A tyrosine set among aliphatic side chains was the most distinctive residue of this site, on a transglutaminase-like domain-containing protein from the Patescibacteria group. The binder was a nanobody. All structures and changes in binding were computed, and none was measured.

Target sequence: MNKYLQFGKYTKNCPQWLLDKVRNIKKSDSQKEYILKILEAIREEFNPEKYRTTYTNDFKKSRFISVKDVLAKRQRSCGSRATVVASVLRNLGIPTKLIHGFYIKDNPNMKHAWNEVFMKNKWVPFDSTRKDFKIGKYHIKKEAWVDWGDLEKVYKK

Starting nanobody: EVQLVESGGGLVQAGDSLRLSCTASGRTSSIVLTAWFRQAPGKEREFVSVIYLFAGVTDYADSVRGRFSISADSAKNTVYLQMNSLKPEDTAVYYCAVLVGLRNRNVRRAEAYDHWGQGTQVTVSS

The two are predicted to dock like this:
């Protein structure tokens, strides 16, 4: 069983309205195109005119917010976007990692989060905070997680 | 709506092989995964195998692992269960079922599934 299809504390309970929205997206021969359409549909829900969110709550293990609360509280951050993407894609049977790492362009200690999605026998990275969803030379991967709750357990003794 | 039709059941001898088919029709694009369950007389439906259609990830009940193989042909909207080295205890009605979303469901539990086929009888004699 692929563990990146499992749900934990932060990825469970994705609202049905969001799942309904993305399941209307037609599958295509290109798995990458299909995934990009889903990511765009999710990003549309984080539109500033529809959702006003604060960035401040989601950059450390103790400040992660569940997918339900992210959407209900209209919060946007790299961590909350990654959580919603993993929750939605896993609901569609698509193995999806939560990636914890850094974006070091302006600050070598700036924590960042994104996803890796399994397609065509490979893990393909996507950063929902970027217009084109691409990662680049400033993304430093540290570790992949099933759920942020597992990261919390590592730091709790 | 999704409709499922199983086929390929029958009477075989212990040690034989059999291939079941589950063909989906209707809104098949919404299907996330397909599973096989089986039900012997007087027993509850039990999990046999599952395939996640996007990535081709599979899983099996311990009692069939190494003997049964699940696969999909997306062009035909069909999922197959290849059953090798059949035993009398494999005798059951075999059902396919589909999910249109996971939602932290236990995919090994029959209660998780949205749509079911009518079943096909497999009988394995000694």
């Amino acid at each position: 069983m692929n563990k990146y299809l499992q749900f934990g504390k932060y990825t469970k309970n994705c609202p049905q309205w969001l799942l309904d929205k993305v399941r209307n997206i037609k599958k295509s021969d290109s798995q990458k195109e299909y995934i990009l359409k889903i990511l765009e549909a999710i990003r549309e829900e984080f539109n500033p005119e529809k959702y006003r969110t604060t960035y401040t709550n989601d950059f450390k293990k103790s400040r992660f917010i569940s997918v339900k609360d992210v959407l209900a509280k209209r919060q946007r951050s790299c961590g909350s976007r990654a959580t919603v993407v993993a929750s939605v894609l896993r609901n569609l049977g698509i193995p999806t990692k939560l990636i914890h790492g850094f974006y070091i362009k302006d600050n070598p200690n700036m924590k960042h989060a994104w996803n890796e999605v399994f397609m065509k026998n490979k893990w393909v990275p996507f950063d929902s905070t970027r217009k084109d969803f691409k990662i680049g030379k400033y993304h430093i991967k540290k570790e992949a997680w099933v759920d942020w709750g597992d990261l919390e357990k590592v730091y709790k003794k | 709506e999704v409709q499922l039709v199983e086929s390929g059941g029958g009477l075989v001898q212990a040690g034989d092989s059999l291939r079941l088919s589950c063909t989906a029709s209707g809104r098949t694009s919404s299907i996330v995964l397909t599973a096989w369950f089986r039900q012997a007389p007087g027993k509850e439906r039990e999990f046999v195998s599952v395939i996640y259609l996007f990535a081709g990830v599979t899983d099996y009940a311990d009692s069939v692992r190494g003997r049964f193989s699940i696969s999909a042909d997306s062009a035909k909207n069909t999922v197959y269960l290849q059953m090798n080295s059949l035993k009398p205890e494999d005798t059951a009605v075999y059902y396919c079922a589909v999910l249109v979303g996971l939602r932290n469901r236990n995919v090994r539990r029959a209660e998780a599934y949205d749509h079911w086929g009518q079943g096909t009888q497999v009988t394995v004699s000694s």

Residues are numbered sequentially along each chain, without an antibody scheme. At the start, the nanobody's CDR2 lay against that tyrosine, Tyr34, and the hydrophobic surface nearby. CDR1 met target Lys27 and Leu92, while CDR3 reached Phe7, Gln16, Leu19 and Asn91. Each variant was compared with its parent, the best design up to that point.

The first variant carried Ser29Arg in CDR1, where the serine's backbone hydrogen-bonded to target Lys27. The result was a large predicted loss. The complex could not be modelled with confidence, so repulsion between the arginine and nearby target lysines was only a possible cause.

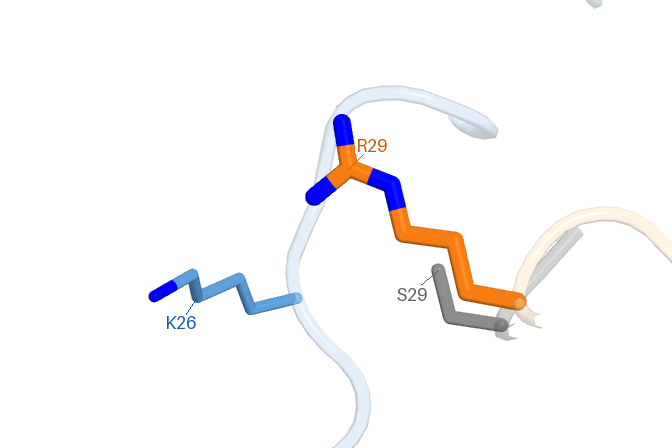
Ser29Arg beside target Lys26, with the old side chain in gray, the new one in orange and the target in blue. These views use one predicted model apiece and draw its polar contacts as dashes; the description keeps to bonds found in a majority of the models.

Phe54Trp enlarged a CDR2 ring that rested against target Gln31, Tyr34, Ile35, Ile94 and Met119, at a position whose backbone hydrogen-bonded to Gln31. It gave a predicted gain and became the parent. Tryptophan gave up the Gln31 bond and the Met119 contact, kept the other packing and hydrogen-bonded to the backbone of target Phe118. The indole probably suited this pocket by combining a broad aromatic face with a donor that phenylalanine lacks.

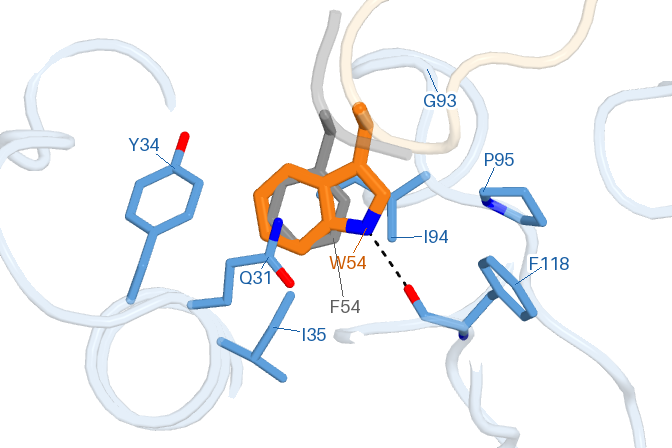
Phe54Trp among target Gln31, Tyr34, Ile35, Ile94 and Phe118.

In CDR3, Leu102Asp replaced a leucine that touched target Leu5, Phe7, Asn91 and Gly93 and shared a main-chain hydrogen bond with Asn91. This was expected to hurt badly. No reliable pose emerged, but burying a carboxylate against a largely nonpolar surface was a likely cost.

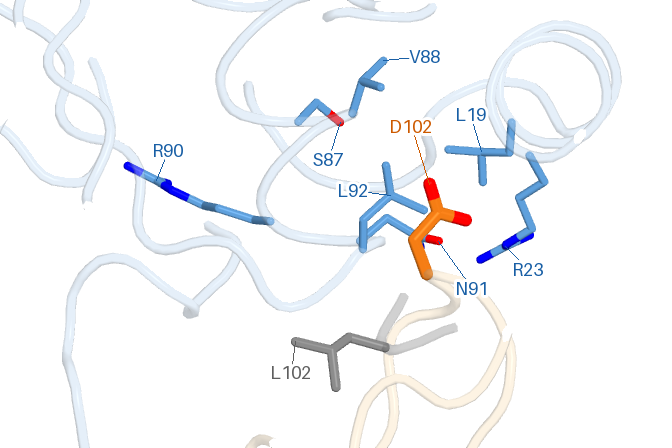
Leu102Asp laid onto the parent's pose, near target Leu19, Arg90, Asn91 and Leu92.

Asn104Gly removed a CDR3 side chain that only grazed target Phe7. Predicted binding hardly moved, and the parent stayed. Glycine brushed Phe7 just as lightly, suggesting that the amide had contributed little.

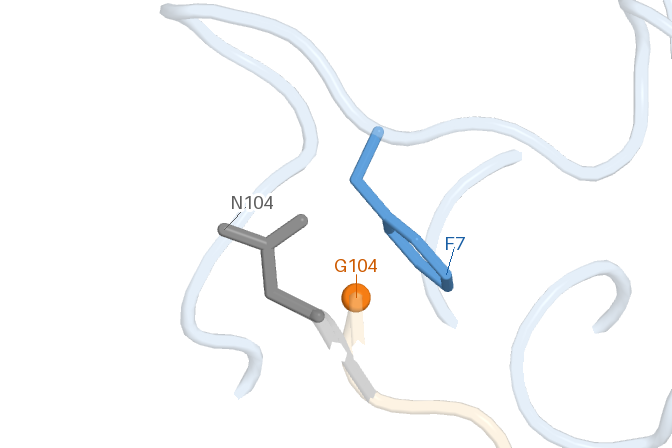
Asn104Gly beside target Phe7.

Arg103Pro changed the neighbouring residue, which hydrogen-bonded to target Gln16. A large predicted loss followed, with no dependable placement of the binder. Proline could not supply the arginine's hydrogen bond, and its ring may also have distorted the loop.

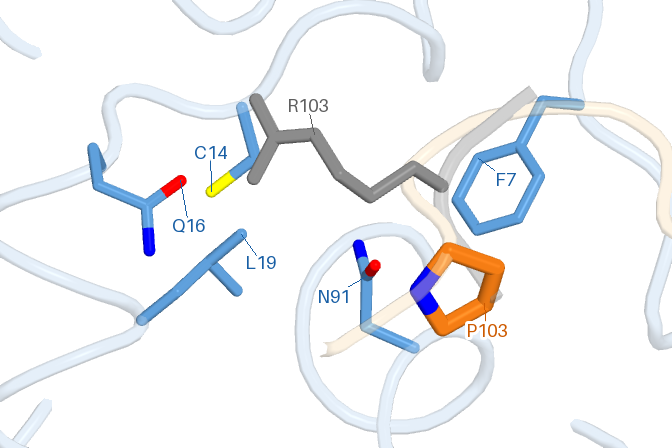
Arg103Pro with target Phe7, Gln16, Leu19 and Asn91.

Val32Tyr put an aromatic ring where a CDR1 valine sat against target Leu92. It was expected to hurt severely. The modelling gave no trustworthy contacts, though tyrosine may simply have been too large for the space.

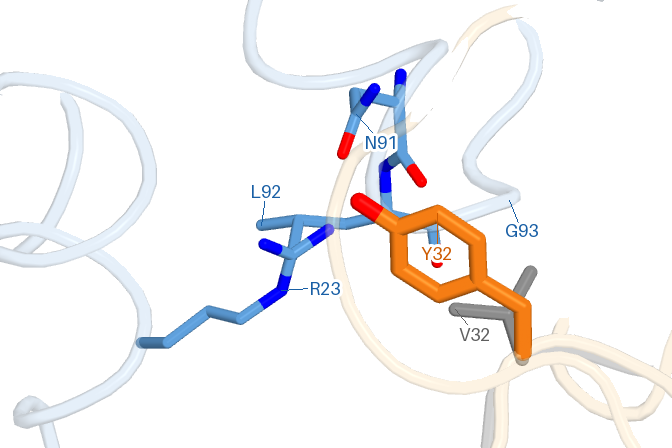
Val32Tyr superimposed on the parent's pose, beside target Arg23, Asn91, Leu92 and Gly93.

Tyr52His altered the CDR2 ring that leaned on target Leu5. The predicted loss was large, and the binding mode became uncertain. A smaller, more polar ring plausibly made a poorer partner for the leucine.

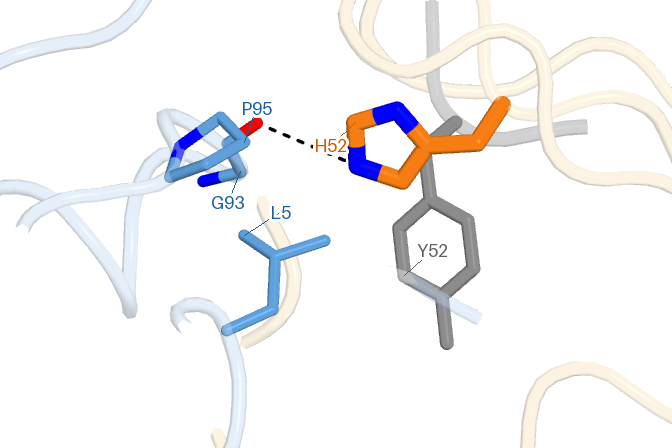
Tyr52His near target Leu5, Gly93 and Pro95.

Trp54Ile replaced the indole that contacted target Gln31, Tyr34, Ile35 and Ile94 and bonded to the Phe118 backbone. It brought a predicted loss. Isoleucine touched target Tyr34, Leu92 and Ile94 and regained the backbone bond to Gln31, but lost Ile35 and the Phe118 bond. Binder Ala55 also came away from target Pro95 and Phe118. Hydrophobicity alone apparently could not stand in for the ring.

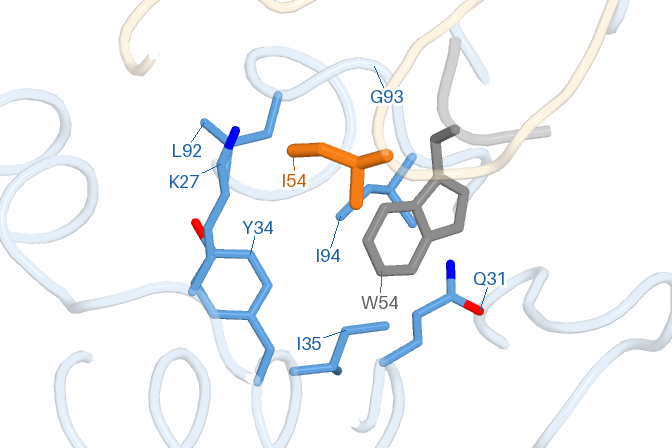
Trp54Ile among target Gln31, Tyr34, Ile35, Leu92 and Ile94.

Asp59His changed a CDR2 residue with no consistent contact to the target. The variant showed a large predicted loss and no convincing pose. The contacts did not explain this result.

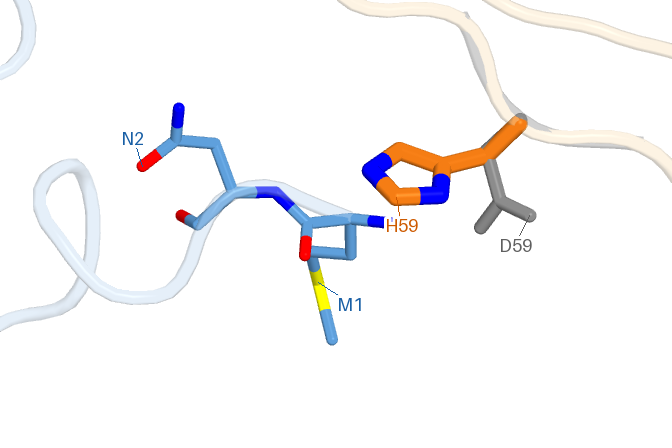
Asp59His overlaid on the parent's pose, with target Met1 and Asn2.

Val57Arg introduced a long, charged side chain where a CDR2 valine skimmed target Met1 and Asn2. This was expected to hurt greatly. Without a reliable structure the cause stayed open, though either bulk or charge could have been unwelcome there.

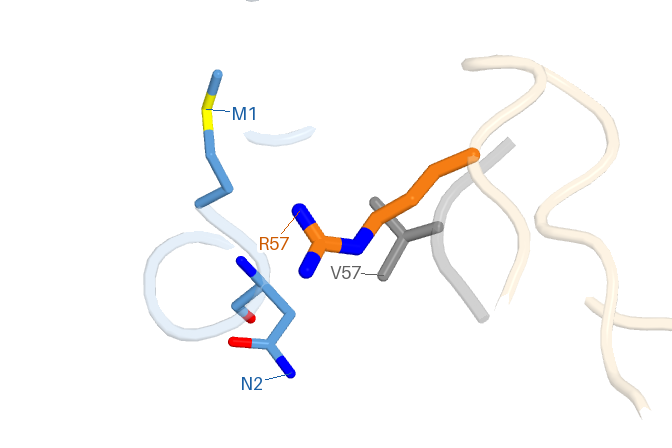
Val57Arg near target Met1 and Asn2.

Val57Ile added a single carbon to the same valine at the fringe of target Met1 and Asn2. It was expected to help, and it joined Trp54 in the parent. Isoleucine settled against Met1, so a little extra nonpolar reach seemed to turn a glancing contact into useful packing.

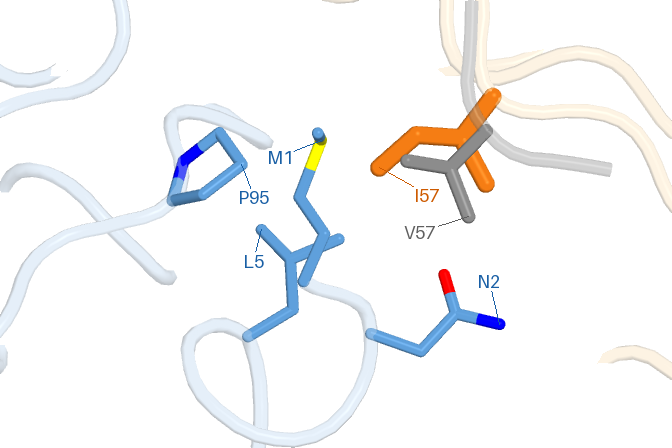
Val57Ile with target Met1, Asn2, Leu5 and Pro95.

On this new parent, Trp54Ile again removed the ring that met target Gln31, Tyr34, Ile35 and Ile94 and bonded to Phe118. Here the predicted loss was large. Isoleucine touched target Lys27, Tyr34 and Ile94, binder Ile57 displaced Ala55 as the partner of Pro95 and Phe118, and binder Arg103 lost its backbone bond to target Asn91. The loop appeared to shift without making up for the missing indole.

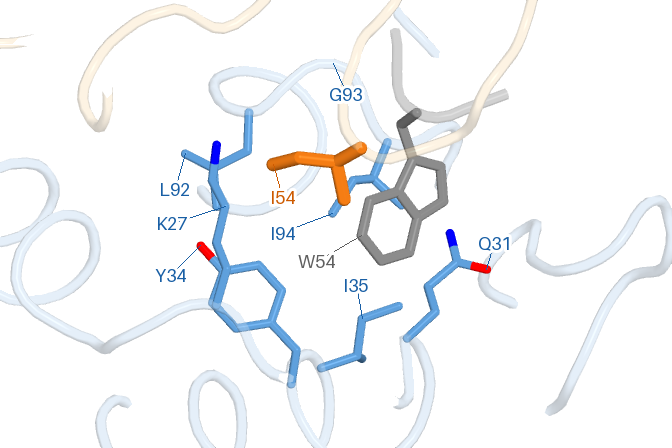
Trp54Ile beside target Lys27, Gln31, Tyr34, Ile35 and Ile94.

Tyr52Gln exchanged the ring lying on target Leu5 for a flexible amide, and the outcome was a predicted loss. Glutamine made only faint contact with target Met1 and Leu5. CDR3 picked up some contacts, but binder Ala55 left target Pro95 and Ile57 left Met1. Together with the histidine result, this suggested that the position needed tyrosine's broad packing surface.

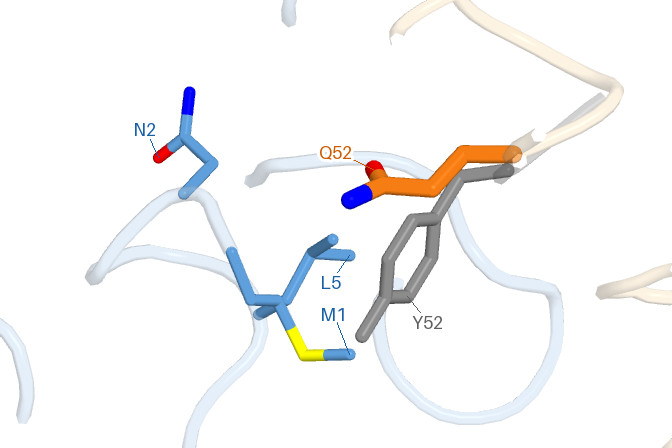
Tyr52Gln near target Met1, Asn2 and Leu5.

Gly101Leu added a side chain to a CDR3 position that scarcely reached target Arg23 and Asn91. A predicted gain made this variant the parent. Leucine packed against target Leu19, Arg23 and Asn91, probably filling space that glycine had left empty. That apparently outweighed two possible costs: binder Val100 traded its backbone bond to Arg23 for packing, and binder Arg27 came close to that same positive residue.

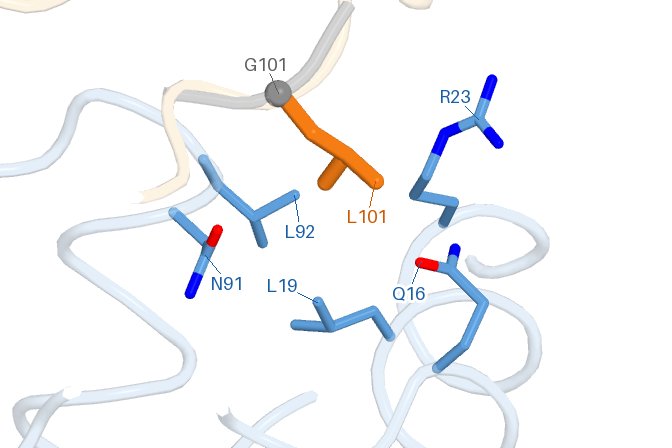
Gly101Leu among target Gln16, Leu19, Arg23, Asn91 and Leu92.

Ser29Leu changed the serine whose backbone bonded to target Lys27. The prediction was essentially unchanged, and the substitution was not kept. The backbone bond survived, which suggested that arginine's earlier trouble came from its charge or length rather than from losing serine.

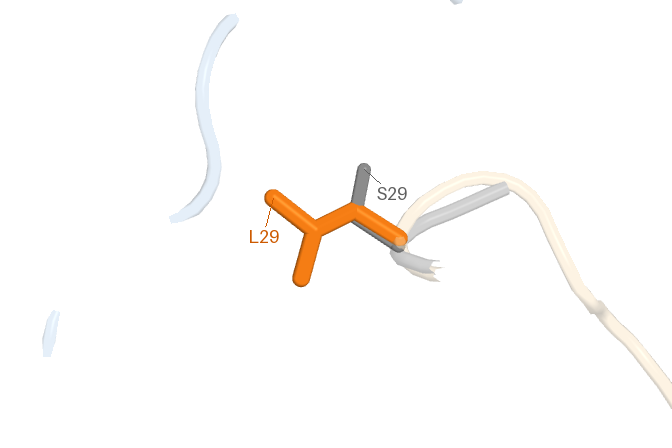
Ser29Leu, with no target residue close enough to be drawn.

Ser30Pro placed a rigid residue at a CDR1 position in slight contact with target Arg23. It was expected neither to help nor to hurt, and the parent stood. Proline rested on target Lys27, while binder Ser29 swapped its Lys27 bond for bonds to Arg23. Binder Arg27 moved clear of Arg23, and Leu102 lost target Leu5. These changes seemed to cancel.

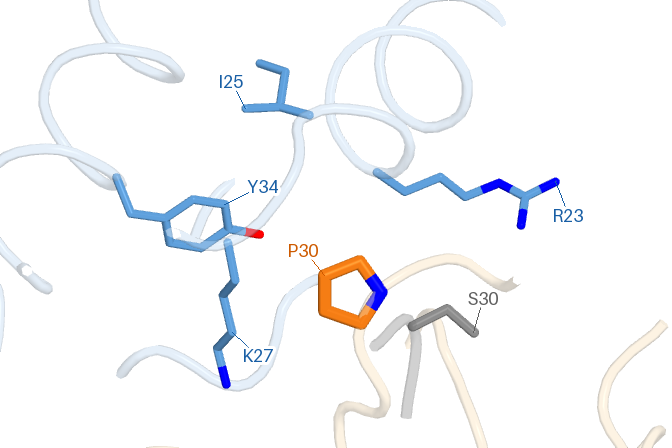
Ser30Pro with target Arg23, Ile25, Lys27 and Tyr34.

With Leu101 in place, Trp54Ile once more replaced the tryptophan held by target Gln31, Tyr34, Ile35, Ile94 and the Phe118 backbone. It was expected to hurt. Isoleucine met target Lys27, Tyr34 and Ile94 but missed Ile35 and the Phe118 bond, and binder Ala55 again ceded its contacts to Ile57. The preference for the indole thus appeared to hold across parents.

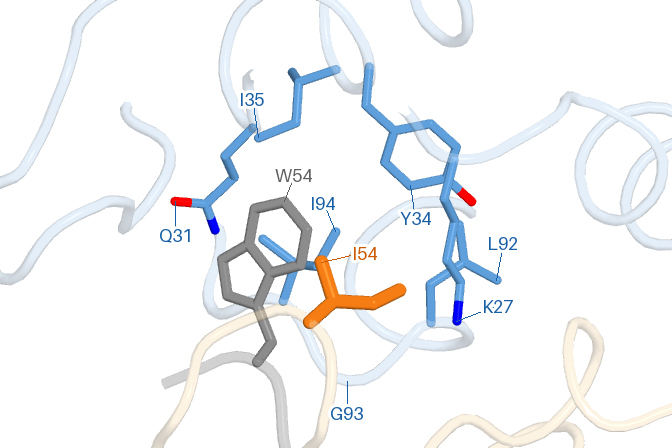
Trp54Ile surrounded by target Lys27, Gln31, Tyr34, Ile35 and Ile94.

The best design combined Phe54Trp, Val57Ile and Gly101Leu, with a confidently modelled interface and a large predicted gain over the start.

Final nanobody: EVQLVESGGGLVQAGDSLRLSCTASGRTSSIVLTAWFRQAPGKEREFVSVIYLWAGITDYADSVRGRFSISADSAKNTVYLQMNSLKPEDTAVYYCAVLVLLRNRNVRRAEAYDHWGQGTQVTVSS

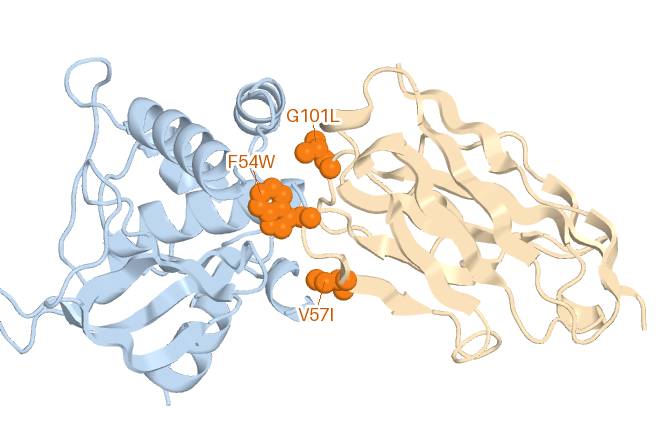
The final complex, with the target in pale blue, the binder in pale orange and the substituted side chains Trp54, Ile57 and Leu101 as orange spheres.

For this target, the predictions favored close nonpolar packing from CDR2 and CDR3. Binder position 54 did best with tryptophan, which lay against target Tyr34, Ile35 and Ile94 while bonding to the Phe118 backbone. Isoleucine suited position 57 against target Met1, and leucine suited 101 against Leu19, Arg23 and Asn91. The predictions also favored keeping binder Tyr52 on Leu5, compact Val32 on Leu92, Leu102 on Asn91 and Arg103 within bonding reach of Gln16, along with Asp59 despite its lack of steady contacts. Positions 29, 30 and 104 tolerated some change without benefit. The predictions argued against arginine at 29 or 57, aspartate at 102, proline at 103, a bulky ring at 32, and smaller side chains at 52 or 54.